Scientist: The target is the acyl-coenzyme A thioesterase THEM4 from Actinomycetota: MKVAADGTIPEHHPNCLGCGSQNPAGMGLRLRVDGDLLRGTITFDRRHEGAPGIVHGGAVATVLDDSLGSLLIVLGTPAVTANLNVSFRAPALLERPMQIEAWAVGRDGRKLHLHGRLLDNETVIAEAQALFLIVDVTHFESGGHALLPGWEDWSPASDPSPDA

The starting binder is a nanobody, numbered sequentially along its chain: QVQLVESGGGVVQPGRSLRLSCAASGFTFGFGYIGWYRQAPGKQRELVASIYALSGSTNYADSVKGRFTISRDNSKNTMYLQMNSLKPEDTAVYYCAKKRRTYSGTIKEYWGQGTQVTVSS

This is the structural model for those sequences.
């Protein structure tokens, strides 16, 4: 998988809950590289409702997790979520275009420290601090399926460690 | 401890080339912003060239565009500035810089001590 020439991030799987174009439950997350972070816009609809008019906290967490996972495409590093700590600061409202941002904070060996946030205009709706663990790409065959097209070329990054 | 160490400066004639290096220790160049700045005597420090590590997007000061090229080698944790067609007005101390975004979203900056470049006949 590779970032497009215009900076857009491809869906990492057609059936992905966050970004997959073929998932009926999909949230339609689309991201692009913007300087030192990923940026995107997302609008939730009634499929993602929790309380009336309010986005389910799990849908918010899904979008944050998927945005952090999209950093792996840019970094060229296969990794899995080990910890996702989501803080909910304000209600996420349905049918509002909201902004998502994700960035890498650092790396320590196999540990990737990533951060993401969801914004409604200037208001932080939610944010996530996450730990991802770098794995061999064959980890993704654990579900009994061959690697997805374009994943064959991933390998653990060789960047120096520790990151400060 | 985070450190940036510049090298490759010197005295050269106009029209010649130099390649500056910036070696990093205590962190990786894999994330954030990396760049070169310069400061001539009696002038303020100015941006020369930068690269966002994530996007690979580059930016150059107008005065060096087309002559200077910023690059990096992640395997060596080193950033470079290739300076071609040097002019006397390029004479300055050149600093490498690293900026990274913290968990809070604020920017933390790291600077090297500089390397002198002098272009004169």
């Amino acid at each position: 998988m590779k970032v497009a020439a215009d900076g857009t991030i491809p869906e990492h799987h057609p059936n992905c809950l966050g970004c997959g174009s073929q998932n009926p439950a999909g949230m339609g997350l689309r991201l692009r590289v913007d300087g030192d972070l990923l940026r995107g816009t997302i609008t939730f609809d009634r499929r993602h409702e929790g309380a009336p008019g309010i986005v389910h906290g799990g849908a918010v967490a899904t979008v944050l997790d998927d945005s952090l996972g999209s950093l792996l495409i840019v970094l060229g590093t296969p990794a899995v979520t080990a910890n996702l700590n989501v803080s909910f600061r304000a209600p996420a409202l349905l049918e509002r275009p909201m902004q998502i941002e994700a960035w890498a904070v650092g790396r320590d060996g196999r540990k990737l420290h990533l951060h993401g946030r969801l914004l409604d205009n200037e208001t932080v709706i939610a944010e996530a601090q996450a730990l991802f663990l770098i794995v061999d790409v064959t980890h993704f065959e654990s579900g009994g399926h061959a690697l997805l097209p374009g994943w064959e070329d991933w390998s653990p990054a060789s960047d120096p460690s520790p990151d400060a | 401890q985070v450190q940036l160490v510049e090298s490759g400066g010197g005295v050269v004639q106009p029209g010649r080339s130099l390649r500056l290096s910036c070696a990093a220790s205590g962190f990786t160049f894999g994330f954030g912003y990396i760049g070169w700045y310069r400061q001539a005597p009696g002038k303020q420090r100015e941006l020369v060239a930068s690269i966002y590590a994530l996007s690979g997007s580059t930016n150059y000061a107008d005065s060096v565009k087309g002559r200077f090229t910023i690059s990096r080698d992640n395997s060596k944790n080193t950033m470079y500035l290739q300076m071609n067609s040097l002019k006397p007005e390029d004479t300055a101390v050149y600093y490498c810089a690293k900026k990274r975004r913290t968990y809070s979203g604020t920017i933390k900056e790291y600077w090297g001590q500089g390397t002198q470049v002098t272009v004169s006949s």

What is the site like?

Colleague: It spans target strands carrying Trp103, Val105, Arg107 and His115, a helix with Val74 and Leu75, and loops with Asp36 and Asp159. All structures and binding outcomes here are computational estimates, and none has been measured.

Scientist: Where does F31R, in the binder's CDR1, stand relative to the start?

Colleague: The start has no reliable placement on the target, so Phe31 has no assignable contacts. The variant is predicted to fall behind. It cannot be placed reliably either, so contacts don't explain the cost of trading a ring for a positive charge.

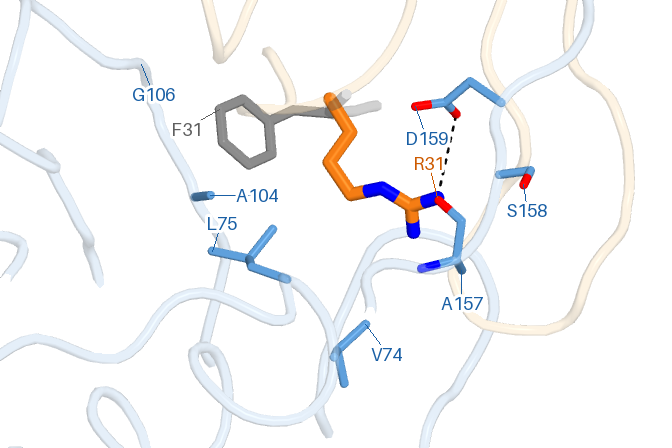
F31R near target Val74, Leu75, Ala104 and Asp159, with the old side chain gray, the new one orange and target residues blue. Dashes in these pictures mark polar contacts in a single prediction; the discussion ignores those that don't recur across predictions.

Scientist: Would T102Y, in CDR3, strengthen the grip?

Colleague: What Thr102 touches is equally uncertain. No, the predicted grip weakens. The design with the bulkier tyrosine has no dependable pose, leaving the cause open.

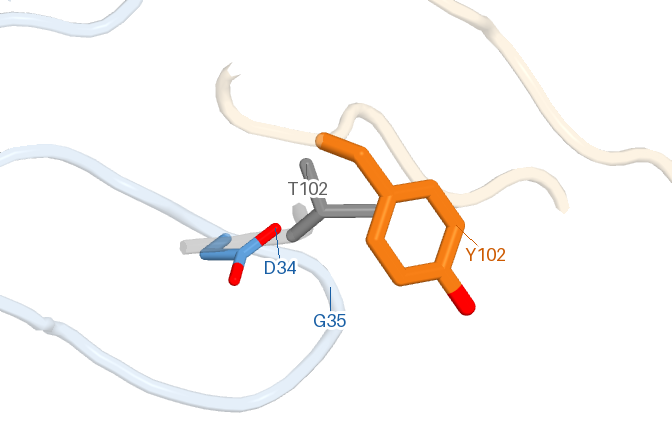
T102Y near target Asp34 and Gly35, with the old binder laid onto the new pose.

Scientist: How is binding affected by Y52E, in CDR2?

Colleague: Tyr52 has no clear partners in the start. Predicted binding suffers. An acid replaces an aromatic ring, but the placement remains too uncertain to show why that matters.

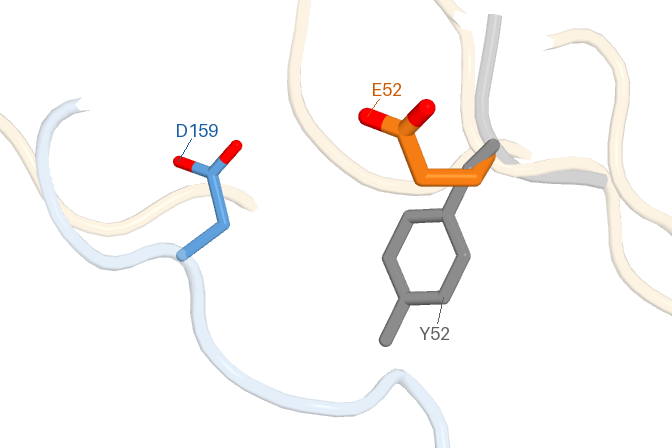
Y52E near target Asp159, with the old binder laid onto the new pose.

Scientist: Would ordering R101Y, in CDR3, give me a better binder?

Colleague: Arg101's contacts are also unresolved. No, expect a worse one. Tyrosine removes a positive charge, with no trustworthy pose to interpret. The start remains the running best.

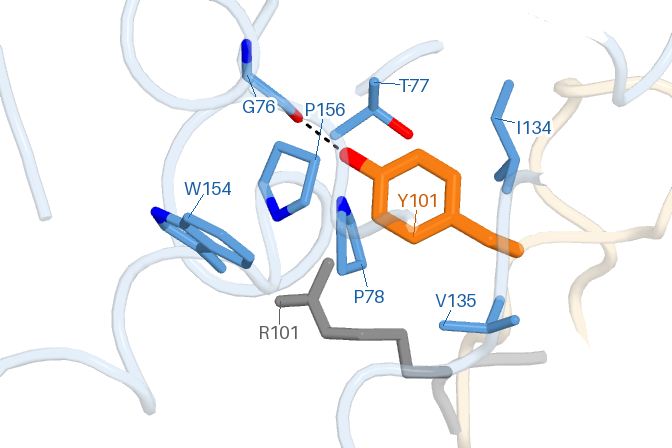
R101Y near target Pro78, Ile134 and Trp154, with the old binder laid onto the new pose.

Scientist: After G30D, in CDR1, does binding go down?

Colleague: Gly30 has no side chain and no established contacts. No, predicted binding goes up instead. The binder now takes a defined pose, with Asp30 forming a salt bridge to target Arg107. Pairing those opposite charges probably helps anchor the loop. This design becomes the running best.

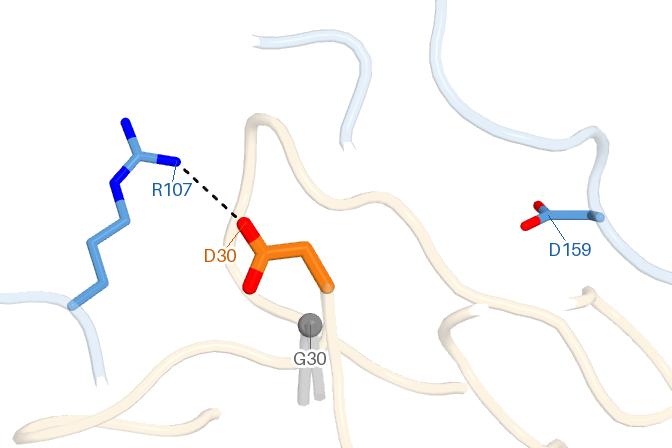
G30D with target Arg107 and Asp159.

Scientist: Does the binder bind better with Y33L added in CDR1?

Colleague: Tyr33 makes no consistent contact with the target. Yes, it is predicted to bind better, and the edit carries forward with G30D. Leu33 has no consistent contact either, but the pose shifts. A smaller side chain may let the loops settle differently, though direct contacts don't explain the gain.

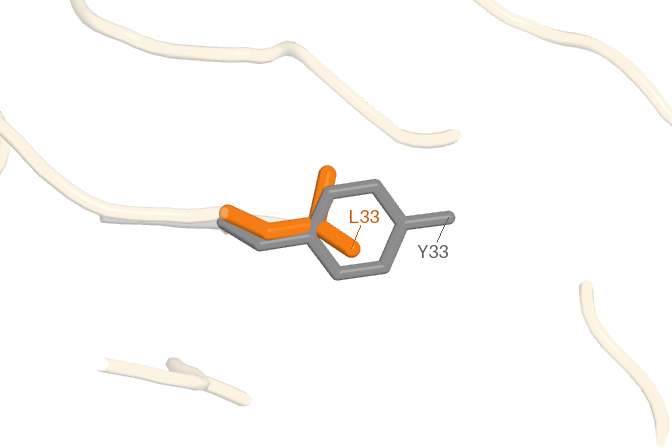
Y33L, with no target residue close enough to draw.

Scientist: Where does L54D, in CDR2, stand against the running best?

Colleague: Leu54 rests against target Asp36, Val74 and Leu75. The variant is predicted to fall far behind, and it loses its defined pose. Aspartate likely gives up hydrophobic packing while bringing a negative charge beside the target's own Asp36.

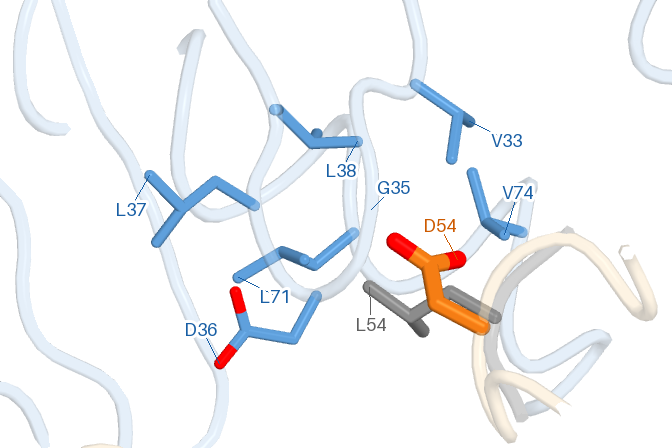
L54D laid onto the earlier design's pose, near target Asp36, Leu37, Leu71 and Val74.

Scientist: Would L54G strengthen the grip?

Colleague: It removes the same leucine from the same patch. No, the modelled grip weakens greatly. Gly54 only grazes target Val74, the pose shifts, and binder Ser55 loses its packing against target Val33. Glycine adds no charge, so losing the nonpolar side chain seems damaging in itself. Leu54 stays.

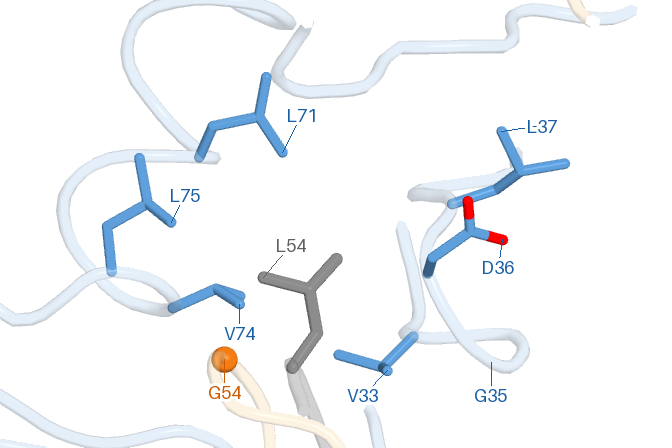
L54G with target Val33, Asp36, Val74 and Leu75.

Scientist: How does G32N, in CDR1, affect binding?

Colleague: Gly32 just brushes target Asp36. The predicted effect is negative, so glycine stays. Asn32 makes only glancing contact with target Asp36 and Ala104. The loop may need glycine's small size or backbone freedom, but the contacts don't settle that.

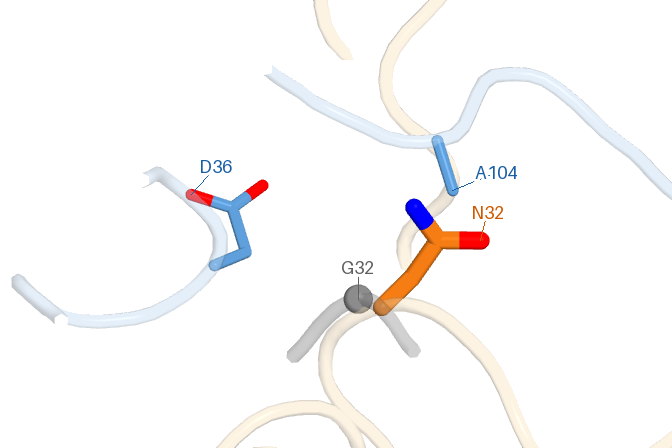
G32N with target Asp36 and Ala104.

Scientist: Would ordering Y103F, in CDR3, get me a better binder?

Colleague: Binder Tyr103 lies against target Val105, His115 and Gln129, with a hydrogen bond to His113 and a backbone hydrogen bond to His115. No, expect a roughly equivalent binder. Phe103 keeps the packing and backbone bond, and now leans on His113 without bonding to it. The hydroxyl therefore seems to add little. The running best keeps tyrosine.

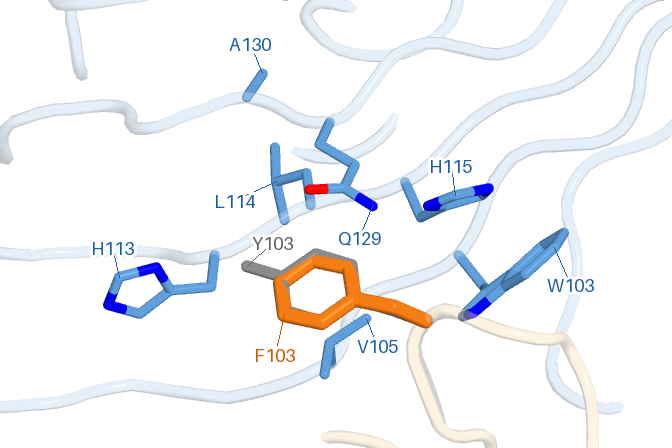
Y103F with target Val105, His113, His115 and Gln129.

Scientist: Does binding drop after R100V, also in CDR3?

Colleague: Arg100 hydrogen-bonds to the backbone of target Val105. No, computed binding rises, and R100V joins G30D and Y33L in the running best. Val100 only skims Val105, and binder Ser55 loses its packing against target Val33, so the contacts don't account for the gain. Perhaps a short, branched residue steadies the loop or avoids the cost of partly burying a charge.

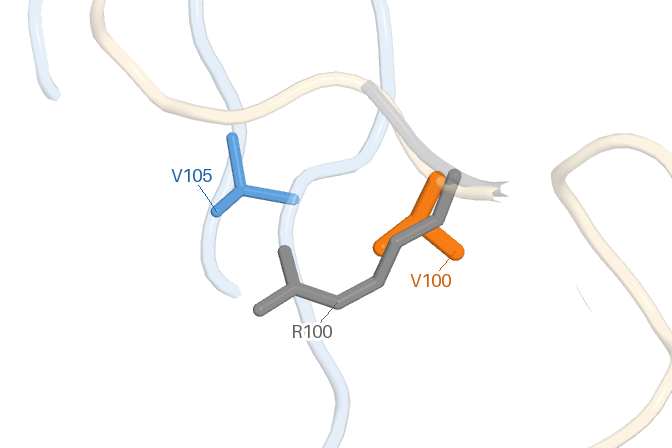
R100V with target Val105.

Scientist: On that background, does the binder do better with L54D?

Colleague: Leu54 now nestles against target Leu37 as well as Asp36, Val74 and Leu75. No, predicted binding is far worse, with no reliable pose. A carboxylate again seems ill suited to a greasy patch bordered by an acid.

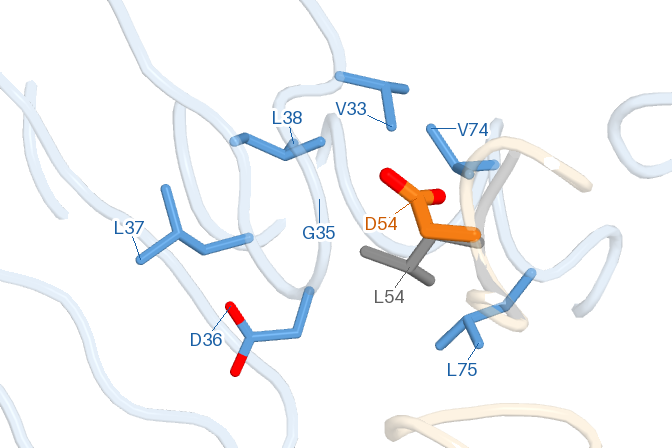
L54D laid onto the earlier design's pose, near target Asp36, Leu37, Val74 and Leu75.

Scientist: And where does L54G stand against this running best?

Colleague: Leu54 starts with those same partners. The design is far behind in predicted binding, and this time the glycine variant cannot be placed with confidence. Lost packing is again the likely cause, possibly along with a floppier loop. Leucine is retained.

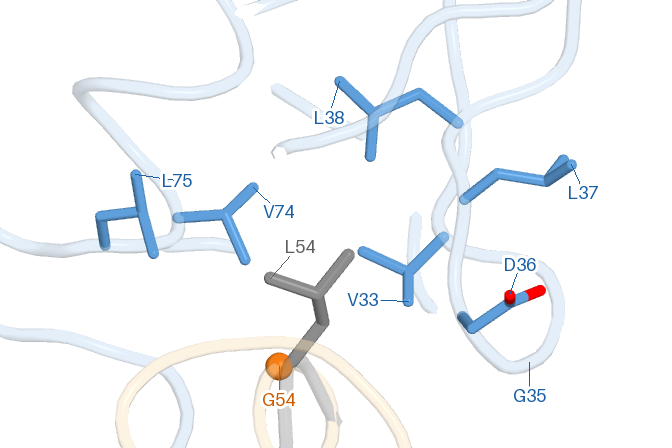
L54G laid onto the earlier design's pose, near target Asp36, Leu37, Val74 and Leu75.

Scientist: Would G56S, in CDR2, tighten the grip?

Colleague: Gly56 lightly contacts target Ser158, Asp159 and Pro160. No, predicted binding stays roughly where it is, and the edit isn't kept. Ser56 adds a hydrogen bond to the backbone of Ser158, which may merely replace bonds to water.

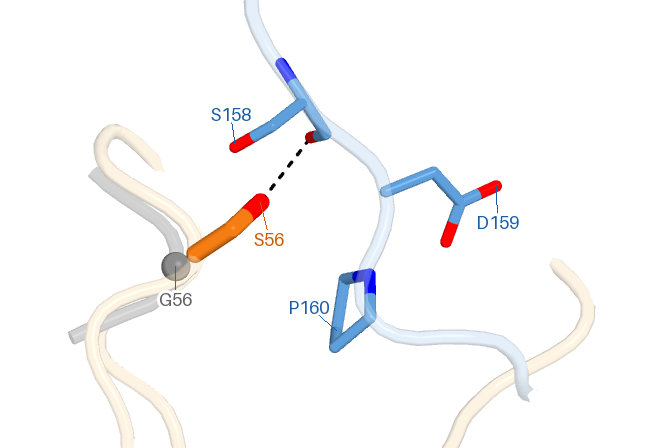
G56S with target Ser158, Asp159 and Pro160.

Scientist: How is binding affected by I34M, in CDR1?

Colleague: Ile34 has no persistent target contact. The computed effect is negative, so isoleucine stays. Met34 has no persistent contact either, although binder Ile51 gains packing against target Asp159. That doesn't explain the decline; methionine might disturb the nanobody's internal packing.

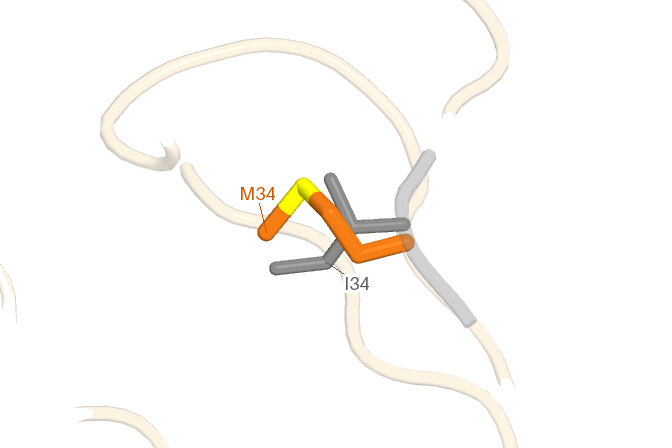
I34M, with no target residue close enough to draw.

Scientist: Which design ranks highest overall?

Colleague: The one carrying G30D, Y33L and R100V. It is predicted to bind far better than the start, with moderate confidence in the modelled interface. Its sequence is: QVQLVESGGGVVQPGRSLRLSCAASGFTFDFGLIGWYRQAPGKQRELVASIYALSGSTNYADSVKGRFTISRDNSKNTMYLQMNSLKPEDTAVYYCAKKVRTYSGTIKEYWGQGTQVTVSS

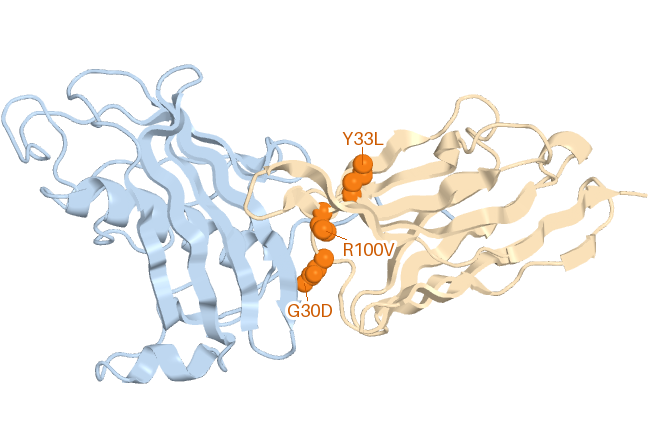
The whole final complex, with the target pale blue, the binder pale orange and the side chains from G30D, Y33L and R100V as orange spheres.

Scientist: So what does this target want from a binder?

Colleague: The predictions most clearly favor a hydrophobic side chain at binder position 54, where leucine meets target Leu37, Val74 and Leu75. They also favor complementary charges: binder Asp30 pairs with target Arg107, and binder Arg101 with target Asp36.

Aromatic rings supply further packing. Binder Phe31 covers target Ala104 through Gly106, binder Tyr52 meets target Gly35 and Asp36, and either tyrosine or phenylalanine at binder position 103 suits the surface around target His115. Binder Thr102 makes a backbone hydrogen bond to target Trp103. In the framework, Arg72 forms a salt bridge with target Asp159 and Thr69 rests on target Pro162, though no edit tests either.

Where direct contact is sparse, the predictions prefer leucine to tyrosine at binder position 33 and valine to arginine at 100, and they favor keeping Gly32 and Ile34. They disfavor F31R, Y52E, R101Y and T102Y, although those comparisons involve uncertain poses. Above all, they argue against aspartate or glycine in place of Leu54.